Minibinder variants against the bacterial glycine cleavage system H protein

The target is the bacterial glycine cleavage system H protein: MKYTKEHEWLRVEGDLVVVGITEHAATQLGDVVFIELPEIETVVAEGDEVAVIESVKAASDISAPMDGEIVAVNEKLVDKPGLVNDDPMAAWFFKMKVDDLSVLDDFMDEDEYQDLIG

The starting design is an 83-residue minibinder: SREEERIAREFLAAVRELPGKSPELRRLLAEVEAIPLDDPGATELWFDFFGVVNREYPRPSKEFKAKGAAARKAVREAAQRRQ

Structure prediction before any mutation:
């Protein structure tokens, strides 16, 4: 599993990259009450704002961690945003198709991410 | 504040114009219309309402999305002021 400086986790599933937020990010946000997901087939560039996450305390965006295409979204999160707090590592937001999975080598492993968040 | 209530009411007006509202959405709309924004129960009720609107109308216009974002911000600010 890989991690971004934006507190996203990235998991490989076949030829897809699955994206969610870390437990650290979920804790910093507080109880999540609203989620907006991207449209399937949206082509994204690294850094594009792809999803919206809101708690009573804060609003944040998930940025695309890399270039690609959105091929699946987790619609359960729209109905039950609190799943992000209950089990953030299972609460995936979207899956994306990418041209080259080796771009994941540029992201942090778990030990590096733990060092980042202290 | 009066500004936060005005912003919230503007979103309610936009939701009232939506066709084909479910019974659940009609119930929540009536509840959020009735509750003062400074009521301790308003935050949960409003976010339930936002969630149902989002689920039932997943491809809103840019204008509707902007009103929704402003309303969510207004509800959030009102909740923080109560703390």
């Amino acid at each position: 599993m890989k991690y971004t400086k934006e507190h996203e986790w990235l998991r490989v599933e076949g030829d897809l990259v699955v994206v969610g937020i870390t437990e650290h990010a979920a804790t910093q946000l507080g109880d999540v009450v609203f989620i907006e997901l991207p449209e399937i087939e949206t082509v994204v560039a690294e850094g594009d704002e792809v999803a919206v996450i809101e708690s009573v305390k804060a609003a944040s965006d998930i940025s695309a961690p890399m270039d690609g295409e959105i091929v699946a979204v987790n619609e359960k999160l729209v109905d039950k945003p609190g799943l992000v707090n209950d089990d953030p590592m299972a609460a995936w937001f979207f899956k994306m198709k990418v041209d080259d999975l080796s771009v994941l080598d540029d992201f942090m492993d778990e030990d590096e991410y733990q060092d980042l968040i202290g | 504040s009066r500004e936060e209530e005005r912003i919230a009411r503007e979103f309610l007006a936009a939701v009232r114009e939506l066709p084909g509202k479910s019974p659940e959405l009609r119930r929540l709309l009536a509840e959020v219309e009735a509750i003062p924004l400074d009521d301790p129960g308003a935050t949960e009720l409003w976010f339930d309402f936002f969630g149902v609107v989002n689920r039932e109308y997943p491809r809103p216009s840019k204008e509707f999305k902007a009103k929704g974002a402003a309303a969510r911000k207004a509800v959030r600010e009102a909740a923080q002021r109560r703390q």

All structures and binding effects described here are computed, and none is measured.

The starting design serves as the reference until a variant outranks it. F50Y adds a hydroxyl to Phe50, which sits in the binder's third helix and rests against target Phe34. The prediction flags a possible affinity loss. The variant cannot be placed reliably on the target, but a polar group may be unwelcome in this nonpolar contact. Phe50 stays.

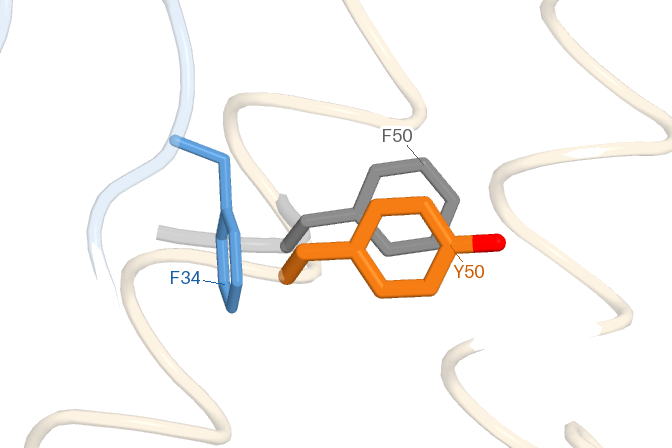
F50Y beside target Phe34, with the old side chain in gray, the new one in orange and the target in blue. These views use one predicted model apiece and draw its polar contacts as dashes; the text follows the consensus of the predictions, so the two can differ.

Y57F removes the hydroxyl from Tyr57, a binder loop residue with no persistent target contact. Introduce it and the result is no real shift in predicted binding. Phe57 also stays clear of the target, which suggests that the hydroxyl matters little. The reference is unchanged.

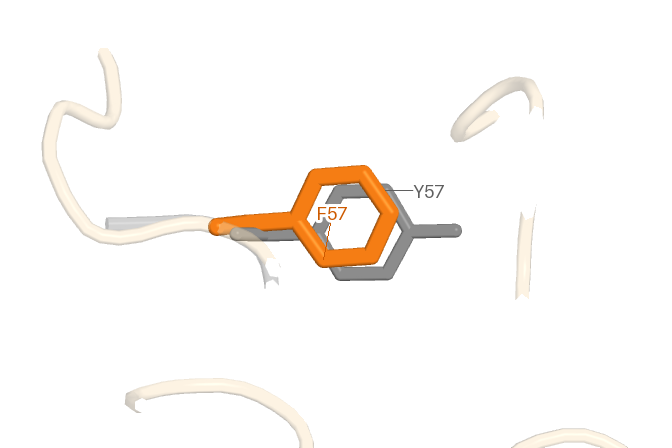
Y57F, with no target residue near enough to be drawn.

R76E reverses a charge in the binder's fourth helix, where Arg76 forms a salt bridge with target Glu54 and lies against target Val56, Lys57 and Ala58. The swap seems to hurt predicted binding badly, and no dependable complex emerges. Glutamate probably trades the salt bridge for repulsion from Glu54. Arg76 is kept.

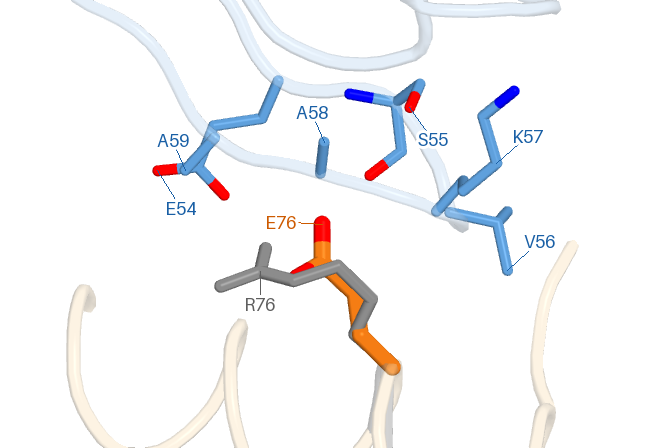
R76E laid onto the earlier design's pose, with target Glu54 through Ala59.

K21A trims Lys21, a binder loop residue that has no regular partner on the target. After K21A, the binder is predicted to bind about as before. Ala21 finds no partner either, so this charge appears dispensable for binding. The swap is not carried forward.

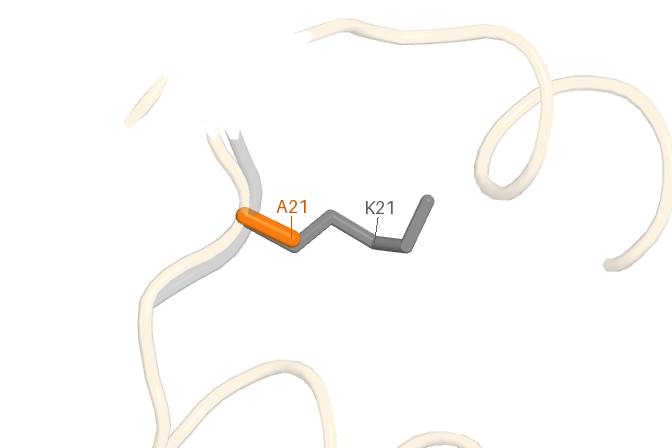
K21A, with no target residue within drawing distance.

R72Y puts an aromatic ring in the binder's fourth helix, where Arg72 leans on target Phe34 and Glu54 and pairs with the charge of Glu54. Placed in the reference, it seems strongly unfavorable to modelled binding. The new contacts are uncertain. Arginine probably suits this spot by offering both a packing surface and a positive tip, and tyrosine could supply only the former. Arg72 remains.

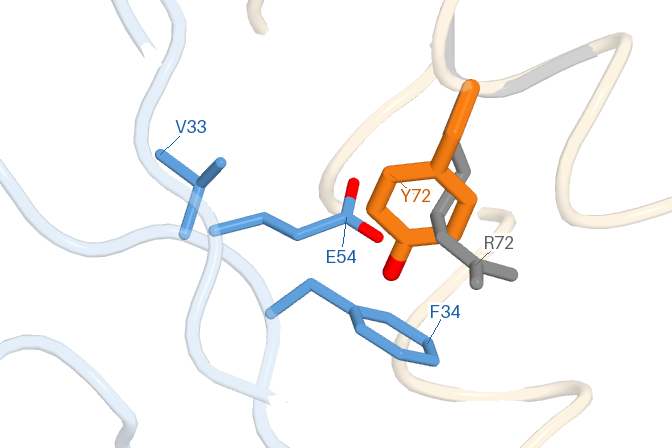
R72Y overlaid on the earlier design's pose, near target Val33, Phe34 and Glu54.

F47L replaces Phe47, which sits in the binder's third helix against target Val33, with a smaller hydrophobic residue. The calculation flags a possible large affinity loss and gives no trustworthy bound arrangement. Hydrophobicity alone is apparently not enough, and the reach or flat face of the ring may be needed. The swap is dropped.

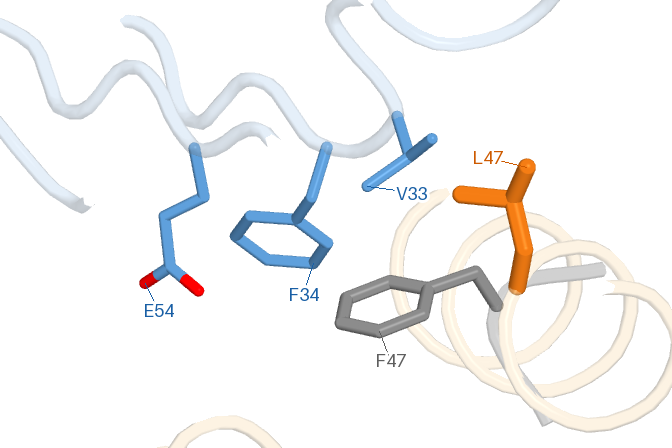
F47L laid onto the earlier design's pose, with target Val33, Phe34 and Glu54.

R55P places proline in the binder's third helix, where Arg55 touches target Asp79. What comes of it is a decline in predicted binding, with the variant's position on the target unresolved. Proline lacks the backbone NH for a helical hydrogen bond, and the swap also removes a positive charge beside an acid. Either could contribute, and the reference keeps Arg55.

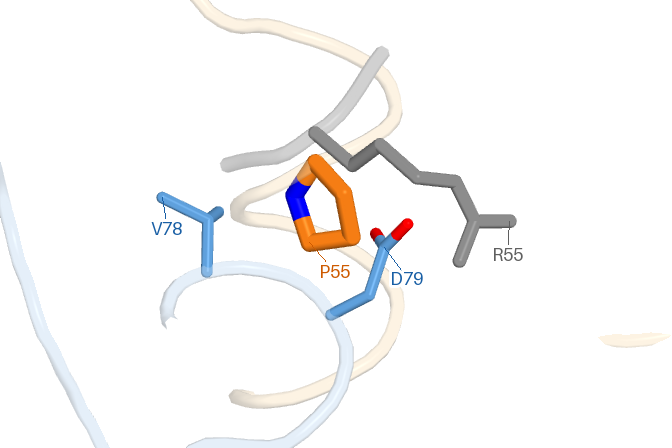
R55P next to target Val78 and Asp79.

F47D exchanges binder Phe47, the ring that covers target Val33, for a short acid. This seems to hurt computed binding severely, and the complex is poorly defined. As with leucine, loss of the ring is the likely cause, and a charge against a nonpolar surface may add a cost of its own. Phe47 stays.

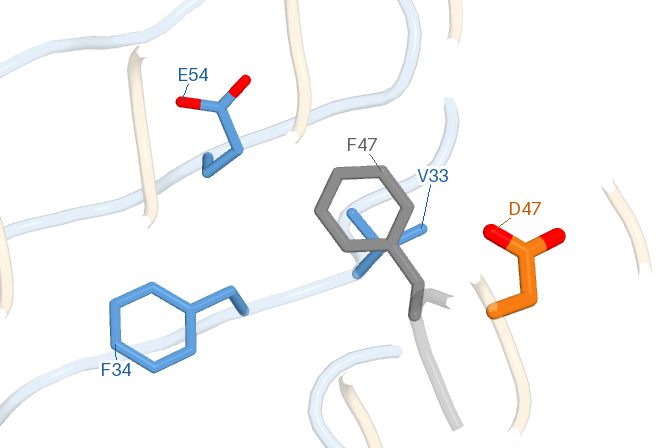
F47D with target Val33, Phe34 and Glu54.

G51V adds a side chain in the binder's third helix, where Gly51 makes no consistent target contact. After G51V, the binder is predicted to bind tighter. Val51 settles against target Asp79 and Pro81, while binder Arg76 loses its contact with target Lys57. Valine probably fills space that glycine leaves empty, and it may also make the helix less flexible. This design becomes the reference.

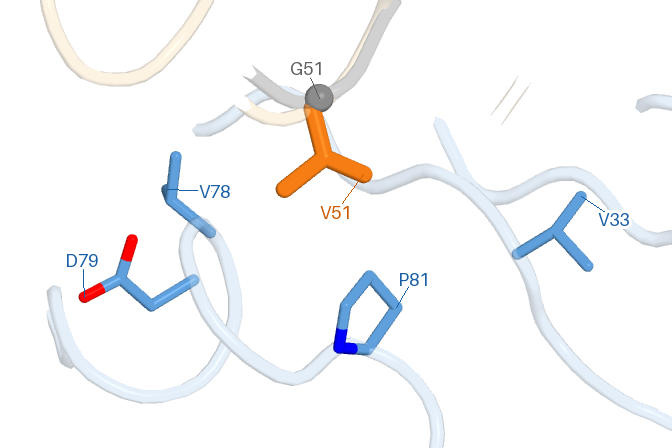
G51V among target Val33, Val78, Asp79 and Pro81.

R59Y changes the binder loop residue Arg59, which in the new reference lies against target Glu39. The swap appears favorable to predicted binding. Tyr59 meets the same Glu39, so the contacts alone do not explain the gain, though a ring may offer a firmer surface than a flexible arginine. The reference now carries G51V and R59Y.

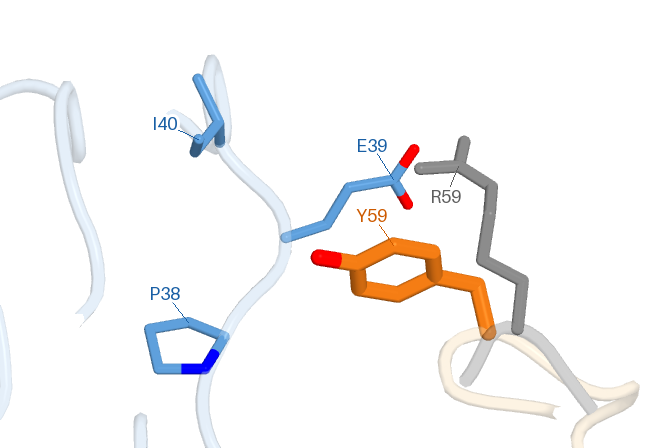
R59Y beside target Pro38, Glu39 and Ile40.

V32A shortens Val32, which sits in the binder's second helix and does not engage the target. The prediction flags a possible steep loss of affinity and yields no reliable complex. No direct contact accounts for this. Valine may support the binder's own core and so hold the binding helices in place. Val32 is retained.

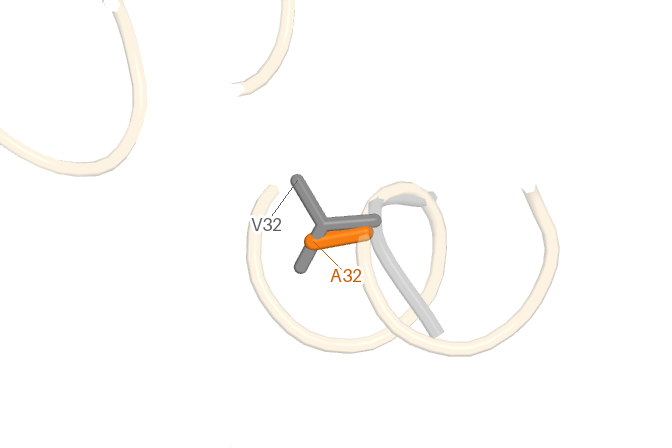
V32A overlaid on the earlier design's pose, with no target residue close enough to show.

R55F puts a ring in place of binder Arg55, which in the current reference both touches target Asp79 and forms a salt bridge with it. Introduce it and you get a sharp decline in modelled binding, with no clear bound geometry. Phenylalanine and proline both remove the positive charge facing Asp79, which suggests that the charge matters. Arg55 stays.

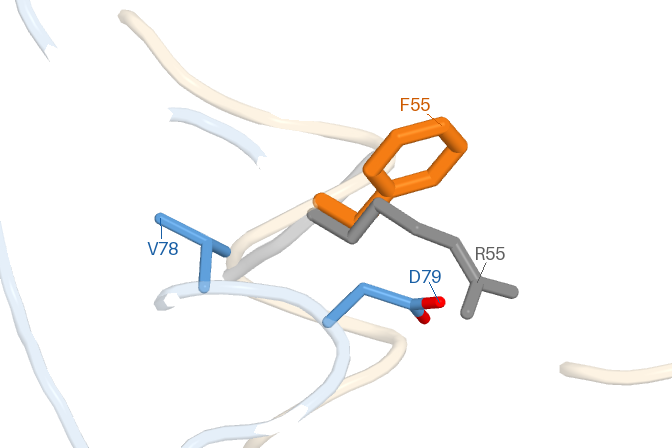
R55F laid onto the earlier design's pose, near target Val78 and Asp79.

N54Q lengthens Asn54 in the binder's third helix, a residue that contacts target Phe34 and Val78 and hydrogen-bonds to the backbone of target Ile35. The swap seems binding-neutral in the calculation. Gln54 keeps all of these interactions. Elsewhere, binder Lys65 gains a salt bridge with target Glu36, while binder Thr43, Val51 and Arg55 lose their packing against target Val56, Pro81 and Asp79, respectively. Either amide apparently serves, and the other shifts may offset each other. The reference keeps Asn54.

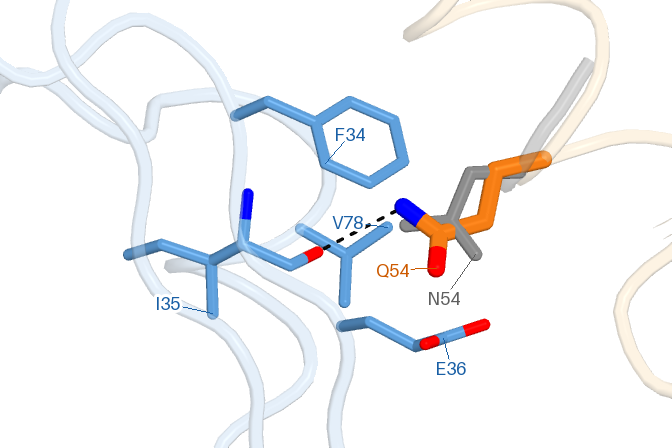
N54Q with target Phe34, Ile35, Glu36 and Val78.

V51F enlarges binder Val51, which rests on target Asp79 and Pro81. After V51F, the binder is expected to bind far more loosely, and its contacts cannot be assigned with confidence. Taken with the glycine result, this suggests a small space that valine fills and phenylalanine overcrowds. Val51 remains.

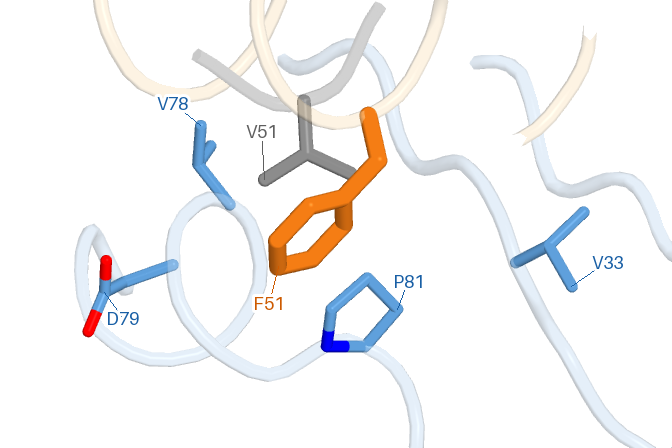
V51F among target Val33, Val78, Asp79 and Pro81.

R76K preserves the positive charge of binder Arg76, which now pairs with target Glu54 and lies against target Val56. Placed in the reference, lysine seems highly unfavorable to predicted binding, and no convincing complex forms. Since both lysine and glutamate fare much worse, charge alone is probably insufficient. Arginine's longer reach and flat, hydrogen-bonding guanidinium group may be what fits here. The swap is dropped.

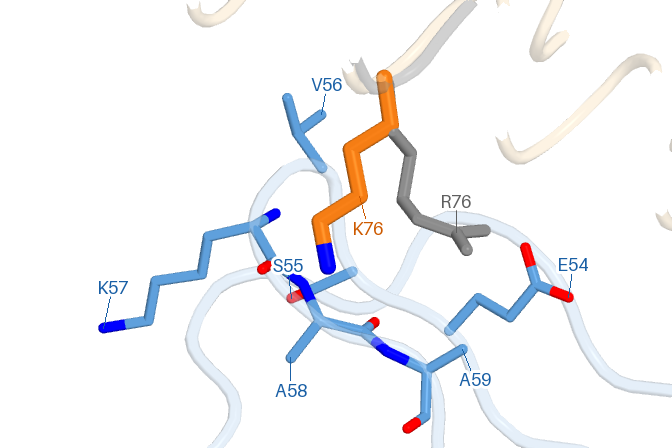
R76K overlaid on the earlier design's pose, with target Glu54 through Ala59.

E44M replaces Glu44, an acid in the binder's third helix with no stable target contact. The prediction flags a possible affinity gain. Met44 makes no lasting contact either, and binder Val51 loses touch with target Pro81, so the contacts leave the gain unexplained. Removing a negative charge may ease the approach to an acidic target, or methionine may steady the binder's fold. This design becomes the reference.

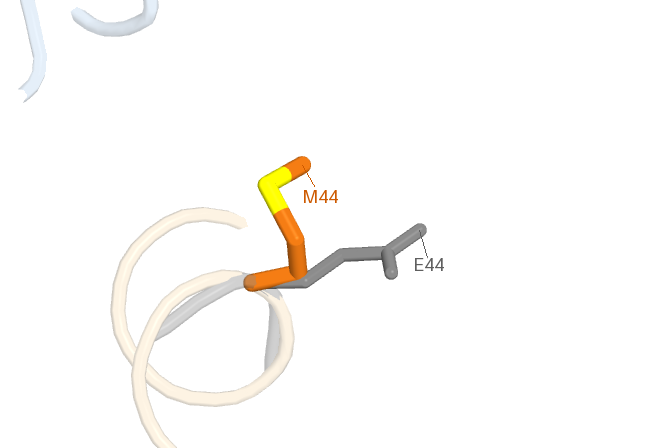
E44M, with no target residue near enough to appear.

The best design overall carries E44M, G51V and R59Y, and it ranks far above the start in predicted binding: SREEERIAREFLAAVRELPGKSPELRRLLAEVEAIPLDDPGATMLWFDFFVVVNREYPYPSKEFKAKGAAARKAVREAAQRRQ

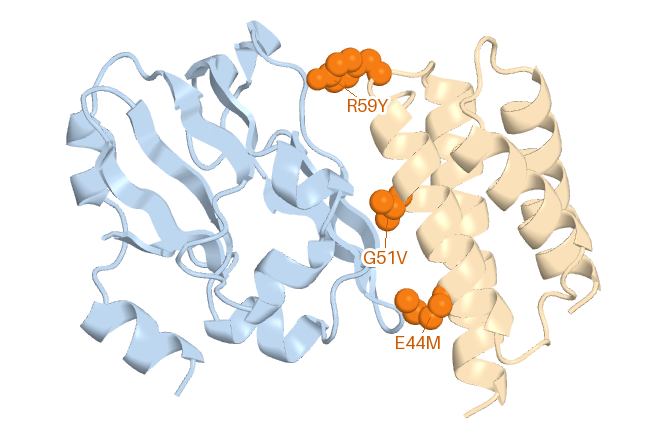
The whole final complex, with the target in pale blue, the binder in pale orange and the side chains changed by E44M, G51V and R59Y as orange spheres.

The predictions favor a binder whose third and fourth helices cover the nonpolar patch at target Val33 and Phe34 and meet target Glu54 and Asp79 with arginines. In the best design's confidently modelled interface, binder Phe47 and Phe50 cover that patch, Arg72 and Arg76 pair with Glu54, and Arg55 pairs with Asp79. An amide at binder position 54, either asparagine or glutamine, reaches the backbone of target Ile35. Binder Thr43 touches target Val56, and binder Gln80 hydrogen-bonds to the backbone of target Val56 and Lys57, though no swap tests these two.

Around this center, the favored binder residues are a compact valine at 51, tyrosine over arginine at 59 and methionine over glutamate at 44, with Val32 kept despite its lack of target contact. The predictions argue against giving up the ring at 47, adding a hydroxyl at 50, putting a bulky ring at 51, or replacing the arginines at 55, 72 and 76, even with lysine in the case of Arg76.